# An antibody Fv against a LexA DNA-binding domain protein

The starting design is an antibody Fv set against a mostly helical surface of a LexA repressor DNA-binding domain-containing protein from Azospirillum. Structures and outcomes alike come from computational prediction, with no assay behind them.

Target: MAQTIRQLRARNIVLEAEVERLKAALAVKEPKRPTRAGLTPKQRLLLDFIVRYQSEHRGVSPSFDEMAHAIGLASKSGVHRLIEGLVERGALERLPNQARALQVVTGPSHGDANG

Starting design: VH: EVQLQESGPSLVKPSQTLSLTCSVTGDSVTSNYWSWIRKFPGNKLEYMGYIFVGGYKGYHPSLKSRISITRDTSKNQHYLQLSSVTTEDTATYYCANSYEGYWGEGTLVTVSA VL: DIVLTQSPATLSVTPGDSVSLSCRASQSVSDFLHWYQQKSHESPRLLIKYASTLQSGIPSRFSGSGSGTDFTLSINSVETEDFGMYFCQQSFGKTSTFGGGTKLEIK

Backbone model:
């Protein structure tokens, strides 16, 4: 009993140190979380547009020009960055070698990120 | 603080066009989805349609032939037009940006002879 | 259209009780499910967005859970200001739709 508690405490210390090390490594990289609750306002806006567009167009994705116009961006490069973020966060998947080939991920609910 | 206010007639005759205005302060009518939602007697809510940032629009299929949602960015307003109304269109009409949680106070529109 | 069925239609409780309200979708809406409160003579108020994200300014006694077709709004220790109508909304399908509502009333 007491030895098991000491083992869990020791493991907790090791895990906490590893969490701090991983946080430091993530601070060097772009710190992203693979949840929809962590979307930026612009990422949410674009995702919601893609969902509605696909629903209205039998599953066909909007083009990058259509997305840029729809969300009021001056260029497609801003759309590319938003899409990259949505893919990284697990909200979208890109189908390779196909125009208009974005797929909204419909899996189980991701954990909340209390705001 | 974002505020929305509906305005327009409270009584419309059958076969006429219902026209409502939503005045928005504290945000731009081009910033997000701006939508019309109505509540029928009996507490049933219906999402009628929206206008989006770049002017893209979406309408409820059952209303598609008689609904129009437009905006005037210089006045920071958006508008609902619903043609050929019947008594079944009697409802409280709300303008909203529901994703941000902003709703107008709602305006009761009665359609009767 | 995606039909949202809310149950129960009416829930009578005493302040301090904890309650759960159900919303069931006729087909998957992923986590594109939102919860609103509407009190008498007031506009709807967004409580929960995307199934479980608490809207800014909403008390932490409100929480949401679920995905796909089965969703729950929970209120821990109901307060007198919480009585009113509660609606769920889906924004996944071709047409956004609302549930029929649950009335939360004082016992």
């Amino acid at each position: 009993m007491a030895q098991t508690i000491r083992q869990l405490r020791a493991r907790n210390i090791v895990l906490e140190a590893e969490v701090e090390r991983l946080k430091a490594a993530l601070a060097v990289k772009e710190p992203k979380r693979p949840t929809r609750a962590g979307l930026t306002p612009k990422q949410r806006l674009l995702l919601d547009f893609i969902v509605r567009y696909q629903s209205e167009h039998r599953g066909v994705s909007p083009s990058f020009d259509e997305m840029a116009h729809a969300i009021g961006l001056a260029s497609k490069s801003g759309v590319h960055r938003l899409i990259e973020g949505l893919v990284e966060r697990g909200a979208l998947e890109r189908l390779p070698n196909q125009a208009r080939a974005l797929q909204v991920v419909t899996g189980p609910s991701h954990g909340d990120a209390n705001g | 603080e974002v505020q929305l206010q509906e305005s327009g007639p409270s009584l419309v005759k059958p076969s006429q066009t219902l026209s409502l205005t939503c005045s928005v302060t504290g945000d731009s009518v081009t910033s997000n989805y701006w939508s019309w939602i109505r509540k029928f007697p009996g507490n049933k809510l219906e999402y009628m349609g929206y206008i989006f940032v770049g002017g893209y629009k979406g309408y409820h299929p059952s209303l598609k032939s008689r609904i129009s949602i437009t905006r005037d960015t210089s006045k920071n307003q958006h508008y609902l037009q619903l043609s050929s109304v019947t008594t079944e269109d009697t409802a409280t009409y709300y303008c909203a940006n529901s994703y941000e949680g902003y709703w107008g106070e709602g305006t009761l529109v009665t359609v009767s002879a | 259209d995606i039909v949202l069925t809310q149950s129960p239609a009416t829930l009578s409780v005493t302040p301090g009780d904890s309650v759960s309200l159900s919303c069931r979708a006729s087909q998957s809406v992923s986590d594109f499910l939102h919860w609103y409160q509407q009190k008498s003579h007031e506009s709807p108020r967004l409580l929960i967005k995307y199934a479980s994200t608490l809207q800014s300014g909403i008390p932490s006694r409100f929480s949401g859970s679920g995905s796909g077709t089965d969703f729950t709004l929970s209120i821990n220790s109901v307060e007198t200001e919480d009585f009113g109508m509660y609606f769920c909304q889906q924004s996944f399908g071709k047409t956004s739709t609302f549930g029929g509502g649950t009335k939360l009333e004082i016992k």

Numbering is sequential along each chain, and binder residues are marked heavy or light. CDR-H2 lays heavy F52, V53 and Y56 over a patch formed by target L45, F49, Y53, A70 and I71. Heavy-chain tyrosines surround target R52. On the other side, light F32 rests on target L47 and V51, light D31 pairs with target R36, and light Y50 meets target R44 and D48.

## CDR-H1 and its neighbors across the interface

The predicted effect of heavy Y33F/light T53E on binding is favorable. Heavy Y33 hydrogen-bonds to the backbone of target D48 and F49; phenylalanine gives up those bonds but stays against target R52. Light T53 only grazes target A37, whereas the longer, acidic glutamate forms a salt bridge with target R44. Light Y50 also gains target R36, while heavy Y47 loses its hydrogen bond to target R52 and light F92 leaves target T106. The charge pair may outweigh the losses, though neither edit is tested alone. Both enter the reference, the best design so far.

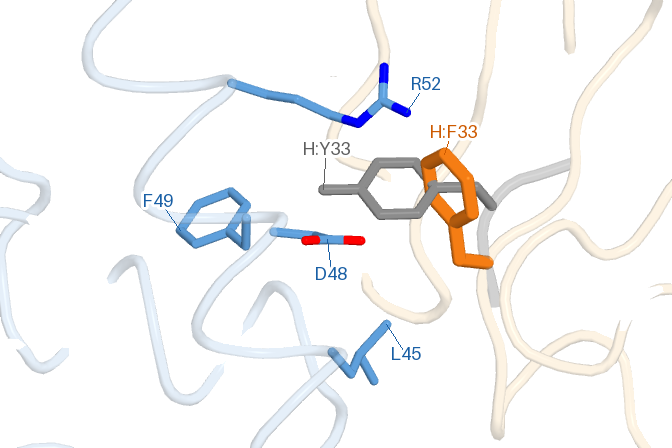
Heavy Y33F beside target L45, D48, F49 and R52, with the old side chain gray, the new one orange and target residues blue. Each close-up shows one of several predicted models, with close polar atoms joined by dashes; the discussion ignores those that don't recur across predictions.

The binder bearing heavy F33L/F52H is predicted to underperform the reference by far. In the reference, heavy F33 lies on target R52, and heavy F52 covers target L45, F49 and A70. The variant cannot be placed reliably, so its contacts are unknown. Leucine removes a flat ring, and histidine brings polarity to a greasy patch; either could be costly.

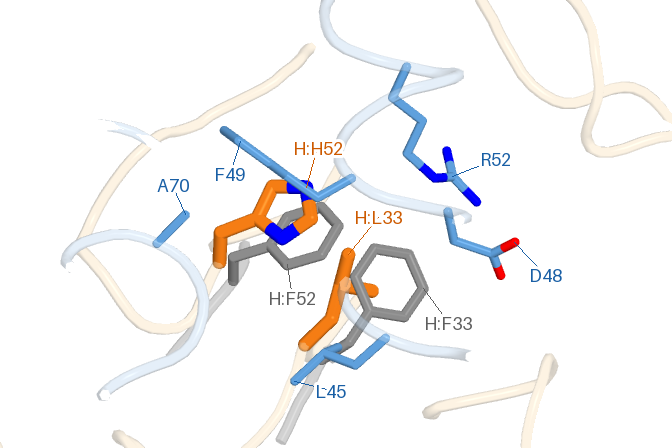
Heavy F52H/F33L laid onto the reference pose, near target L45, F49, R52 and A70.

Carrying light S30K, the binder probably binds no differently from the reference. Serine and lysine both touch target T106, in a loop, and the added charge finds no evident partner. The reference keeps serine.

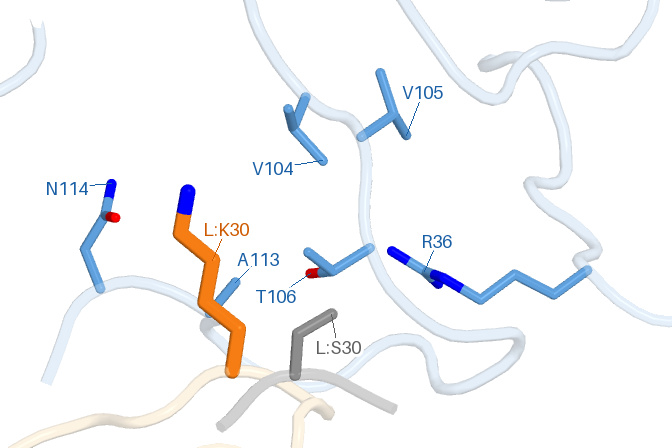
Light S30K near target R36, V104 and T106.

## The residues facing target R44 and R52

Heavy Y50A/light E53V is likely, relative to the reference, highly detrimental to binding. Alanine removes the ring lying against target R52, and valine cannot form the salt bridge to target R44. No dependable pose emerges, plausibly because both arginines lose a partner at once.

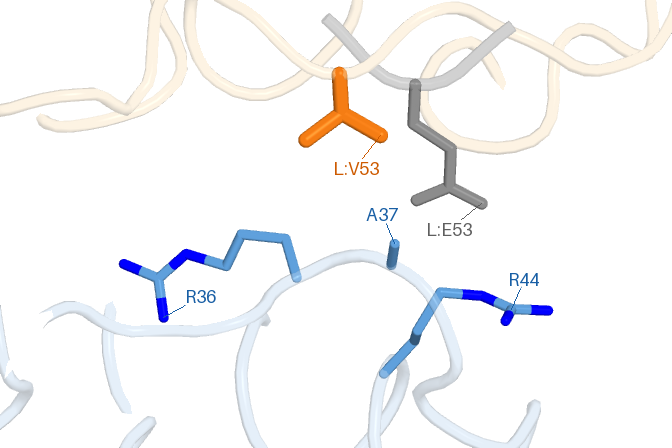
Light E53V with target R36, A37 and R44.

The computed effect of heavy F33W/light Y50M on binding is detrimental. Tryptophan enlarges the ring next to target R52. Methionine replaces a tyrosine that leans on target R36 and R44 and hydrogen-bonds to target D48. Crowding or the missing hydroxyl could be responsible, but the variant's placement is too uncertain to tell.

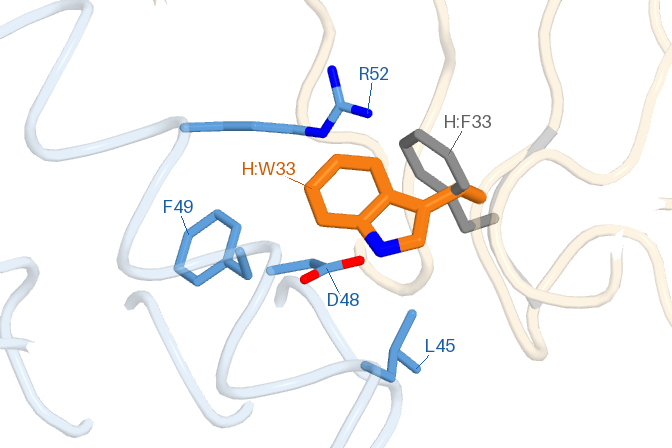
Heavy F33W superimposed on the reference pose, with target L45, D48, F49 and R52.

The binder bearing heavy Y50D/light Y50R is expected to fall far short of the reference, and its position on the target is unresolved. Aspartate could in principle pair with target R52, but it lacks the broad face that tyrosine offers. Arginine on the light chain would put positive charge beside target R36 and R44, where repulsion is plausible.

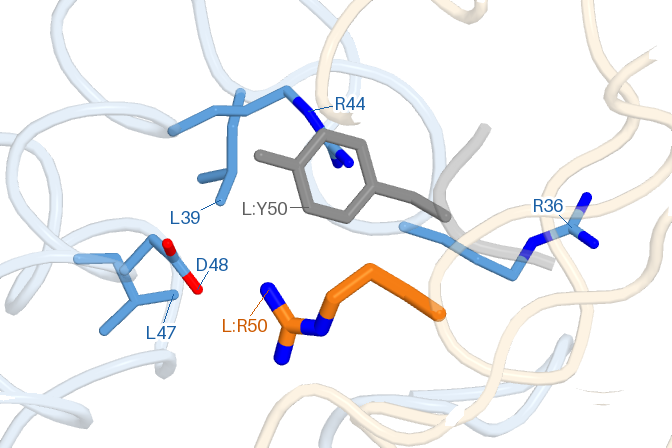
Light Y50R among target R36, R44, L47 and D48.

## CDR-H3 and CDR-L3

Carrying heavy Y99F/light K94H, the binder is probably a much stronger binder than the reference. Heavy Y99 sits against target D48 in the reference, and phenylalanine keeps that contact, so the hydroxyl appears dispensable. Light K94 only brushes target S55 and E56, while histidine settles against E56 and gains a backbone hydrogen bond with S55. Light F92 also picks up target V51. The closer fit of CDR-L3 is a possible cause, though the edits are not separated. Both are carried forward.

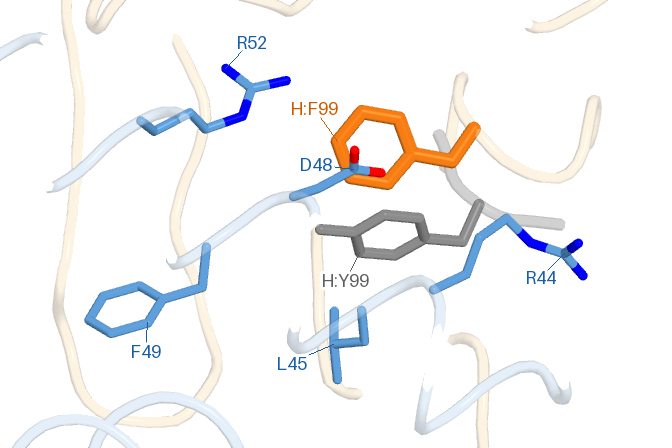
Heavy Y99F with target R44, L45, D48 and R52.

## CDR-H2 and CDR-L2

Heavy Y50R/light Y50W is likely to be very damaging to binding compared with the updated reference. The heavy edit trades the ring on target R52 for a like charge. The light edit keeps an aromatic near target R36 and R44, but a bulkier one without the hydroxyl that suits target D48. With no trustworthy pose, both explanations remain inferences.

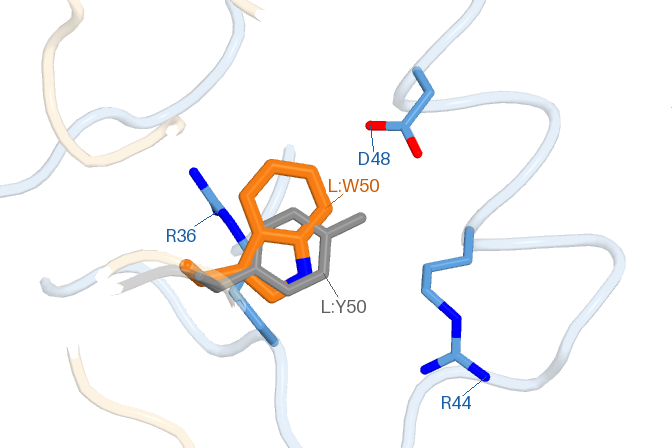
Light Y50W laid onto the reference pose, beside target R36, R44 and D48.

The modelled effect of heavy Y50Q/G54T on binding is strongly detrimental. In the reference, the backbone of heavy G54 hydrogen-bonds to target H69 and to the backbone of target A70. A branched threonine may obstruct so close an approach, while glutamine removes the aromatic surface at target R52. The new contacts cannot be established.

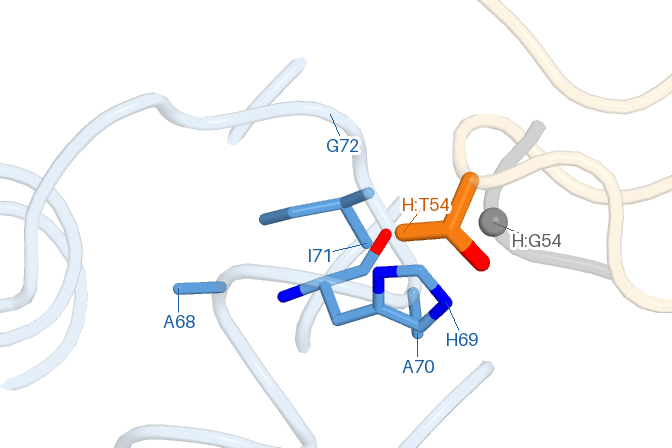
Heavy G54T overlaid on the reference pose, near target H69, A70 and I71.

The binder bearing heavy G54E/Y56D is predicted to perform far below the reference, again without a settled pose. Heavy Y56 nestles against target F49, R52 and Y53, and hydrogen-bonds to target E56 and the backbone of R52 and Y53. Aspartate is probably too short for that role and may repel target E56. Glutamate could also disturb the glycine's backbone bonds to target H69 and A70.

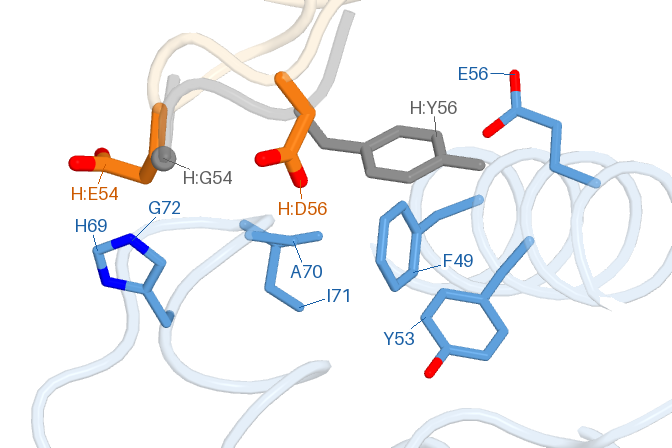
Heavy Y56D/G54E with target F49, Y53, E56, H69 and A70.

## The nonpolar patch around target L45

Carrying heavy N32W/F33N, the binder is probably far weaker than the reference. Both original residues touch target L45 in the current reference. The edits shift the aromatic bulk one position along and leave a polar amide where phenylalanine meets leucine. That may spoil the fit, although no reliable structure confirms it.

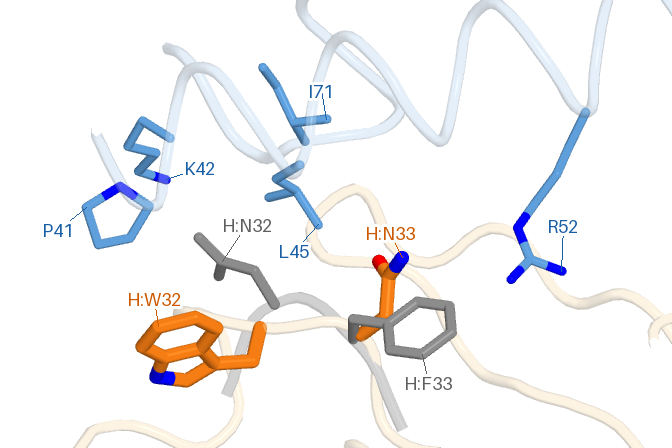
Heavy F33N/N32W laid onto the reference pose, near target P41, K42, L45 and R52.

Heavy V53P is likely, relative to the reference, beneficial for binding. Valine touches target I71, whereas proline reaches both I71 and L45. Heavy F52 gains contact with target D48, while heavy N32 leaves target L45 and light Y50 leaves target R44. As the only edit, proline earns the credit; its nonpolar ring may fill the patch better and stiffen CDR-H2. It joins the reference.

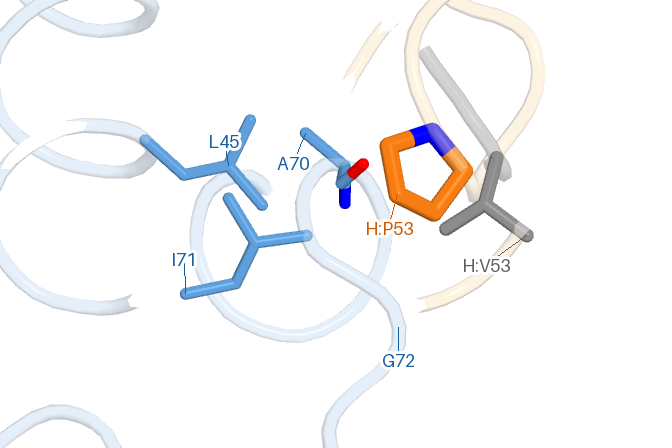
Heavy V53P against target L45, A70, I71 and G72.

The predicted effect of heavy F52M on binding is severely detrimental. Phenylalanine spans target L45, D48, F49 and R52. Methionine keeps L45 and F49 and adds A70, but lets go of D48 and R52. Heavy Y56 now touches target A70, losing its packing on target R52 and its bonds to the backbone of R52 and Y53. A regained hydrogen bond from heavy Y47 to target R52 does not compensate. Hydrophobicity alone seems insufficient here: the rigid ring may also keep its neighbor seated.

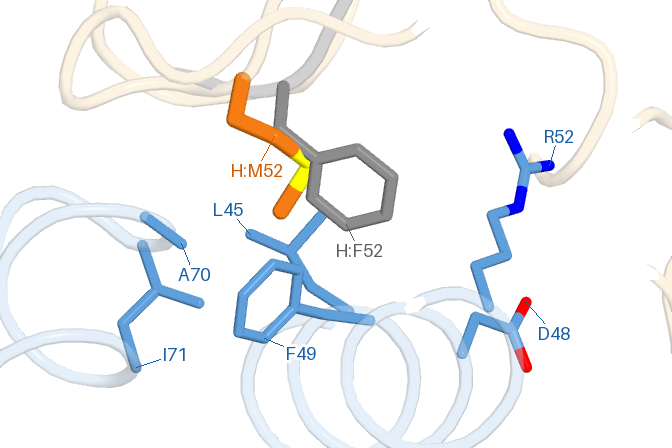
Heavy F52M among target L45, D48, F49, R52 and A70.

## CDR-L1 and the central loops

The binder bearing heavy S98E/light F32Y is expected to underperform the reference. Neither serine nor glutamate at heavy 98 makes lasting contact with the target. Light Y32 keeps target R36, V51 and V104 and adds a hydrogen bond to R36, but loses target L47. Heavy Y56 again loses its packing on target R52 and its bonds to the helix backbone. The hydroxyl may shift how the Fv sits, though an indirect effect of the glutamate is possible.

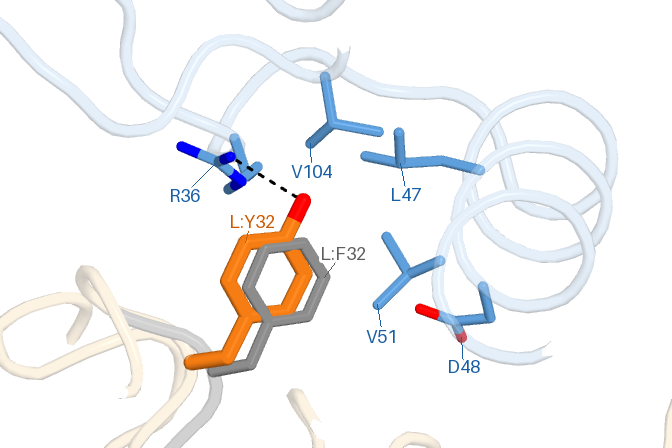
Light F32Y with target R36, L47, V51 and V104.

Carrying heavy Y50H/light G93S, the binder is probably weaker than the reference. Histidine scarcely reaches target R52, on which tyrosine rests, and light 93 only skims target R52 and S55 before and after. Light H94 gains a backbone hydrogen bond with target R52, but heavy Y56 loses its hold on that arginine and heavy F52 leaves target D48. The smaller ring may support this cluster less well, though the serine could contribute.

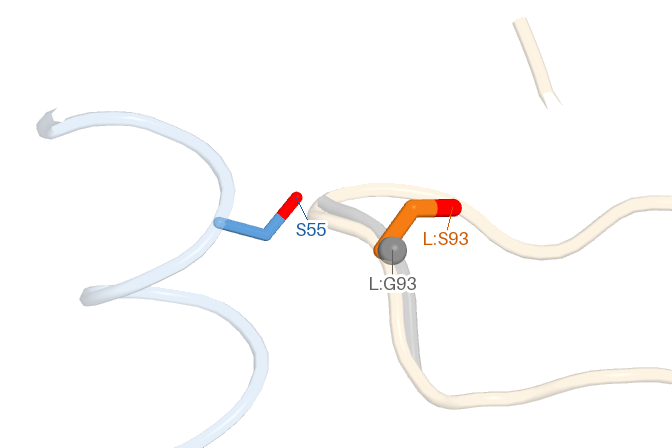
Light G93S next to target S55.

Light S30K/F32Y is likely detrimental to binding relative to the reference. Lysine keeps serine's contact with target T106. Tyrosine again trades target L47 for a hydrogen bond to target R36, with the same losses at heavy Y56. Since light S30K alone is neutral in an earlier reference, the tyrosine is the probable cause: a new hydrogen bond need not repay lost nonpolar packing.

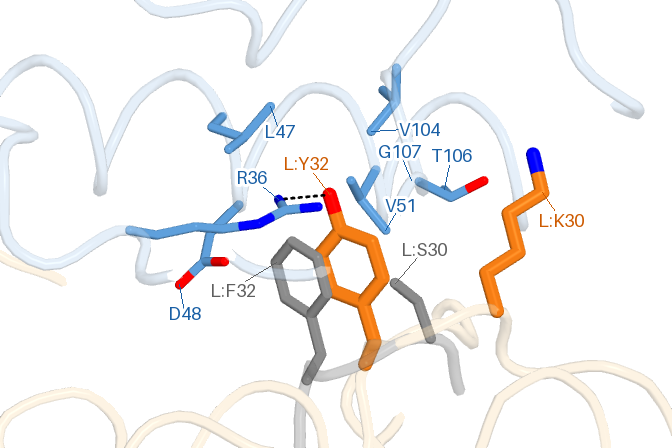
Light F32Y/S30K near target R36, L47, V51, V104 and T106.

## The whole interface

The best design carries heavy Y33F/V53P/Y99F and light T53E/K94H. Its interface is modelled with confidence, and it is predicted to bind far better than the start.

Final design: VH: EVQLQESGPSLVKPSQTLSLTCSVTGDSVTSNFWSWIRKFPGNKLEYMGYIFPGGYKGYHPSLKSRISITRDTSKNQHYLQLSSVTTEDTATYYCANSFEGYWGEGTLVTVSA VL: DIVLTQSPATLSVTPGDSVSLSCRASQSVSDFLHWYQQKSHESPRLLIKYASELQSGIPSRFSGSGSGTDFTLSINSVETEDFGMYFCQQSFGHTSTFGGGTKLEIK

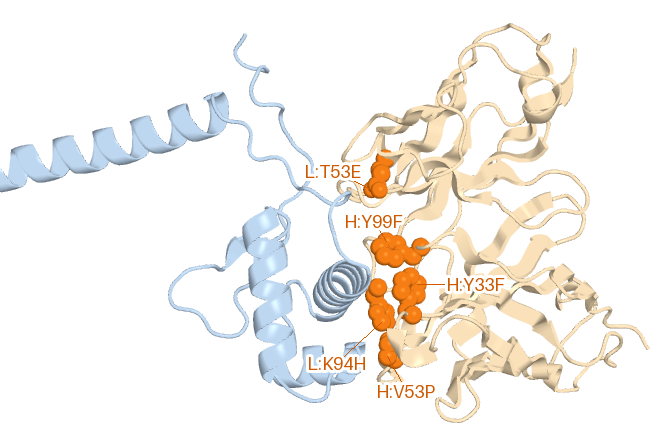
The final complex, with the target pale blue, the binder pale orange and side chains that differ from the start as orange spheres.

The predictions favor a ring-rich, largely nonpolar surface over target L45, F49 and I71, supplied by heavy F33, F52 and P53. Single edits support the last two directly. Alongside, they favor glycine at heavy 54 for backbone bonds to target H69 and A70, and tyrosines at heavy 50 and 56 around target R52. Heavy F99 ends up against target R44.

On the light chain, they favor phenylalanine at 32 against target L47 and V51, tyrosine at 50 on target R36, and histidine at 94 against target S55 and E56. Acidic light D31 and E53 pair with target R36 and R44, although light D31 is never varied. Most of these preferences rest on paired edits and are correspondingly less certain.

The predictions argue against a flexible side chain at heavy 52 and a hydroxyl at light 32. More tentatively, they disfavor replacing either chain's Y50, adding a side chain at heavy 54, or placing like charges opposite target R36, R44, R52 or E56.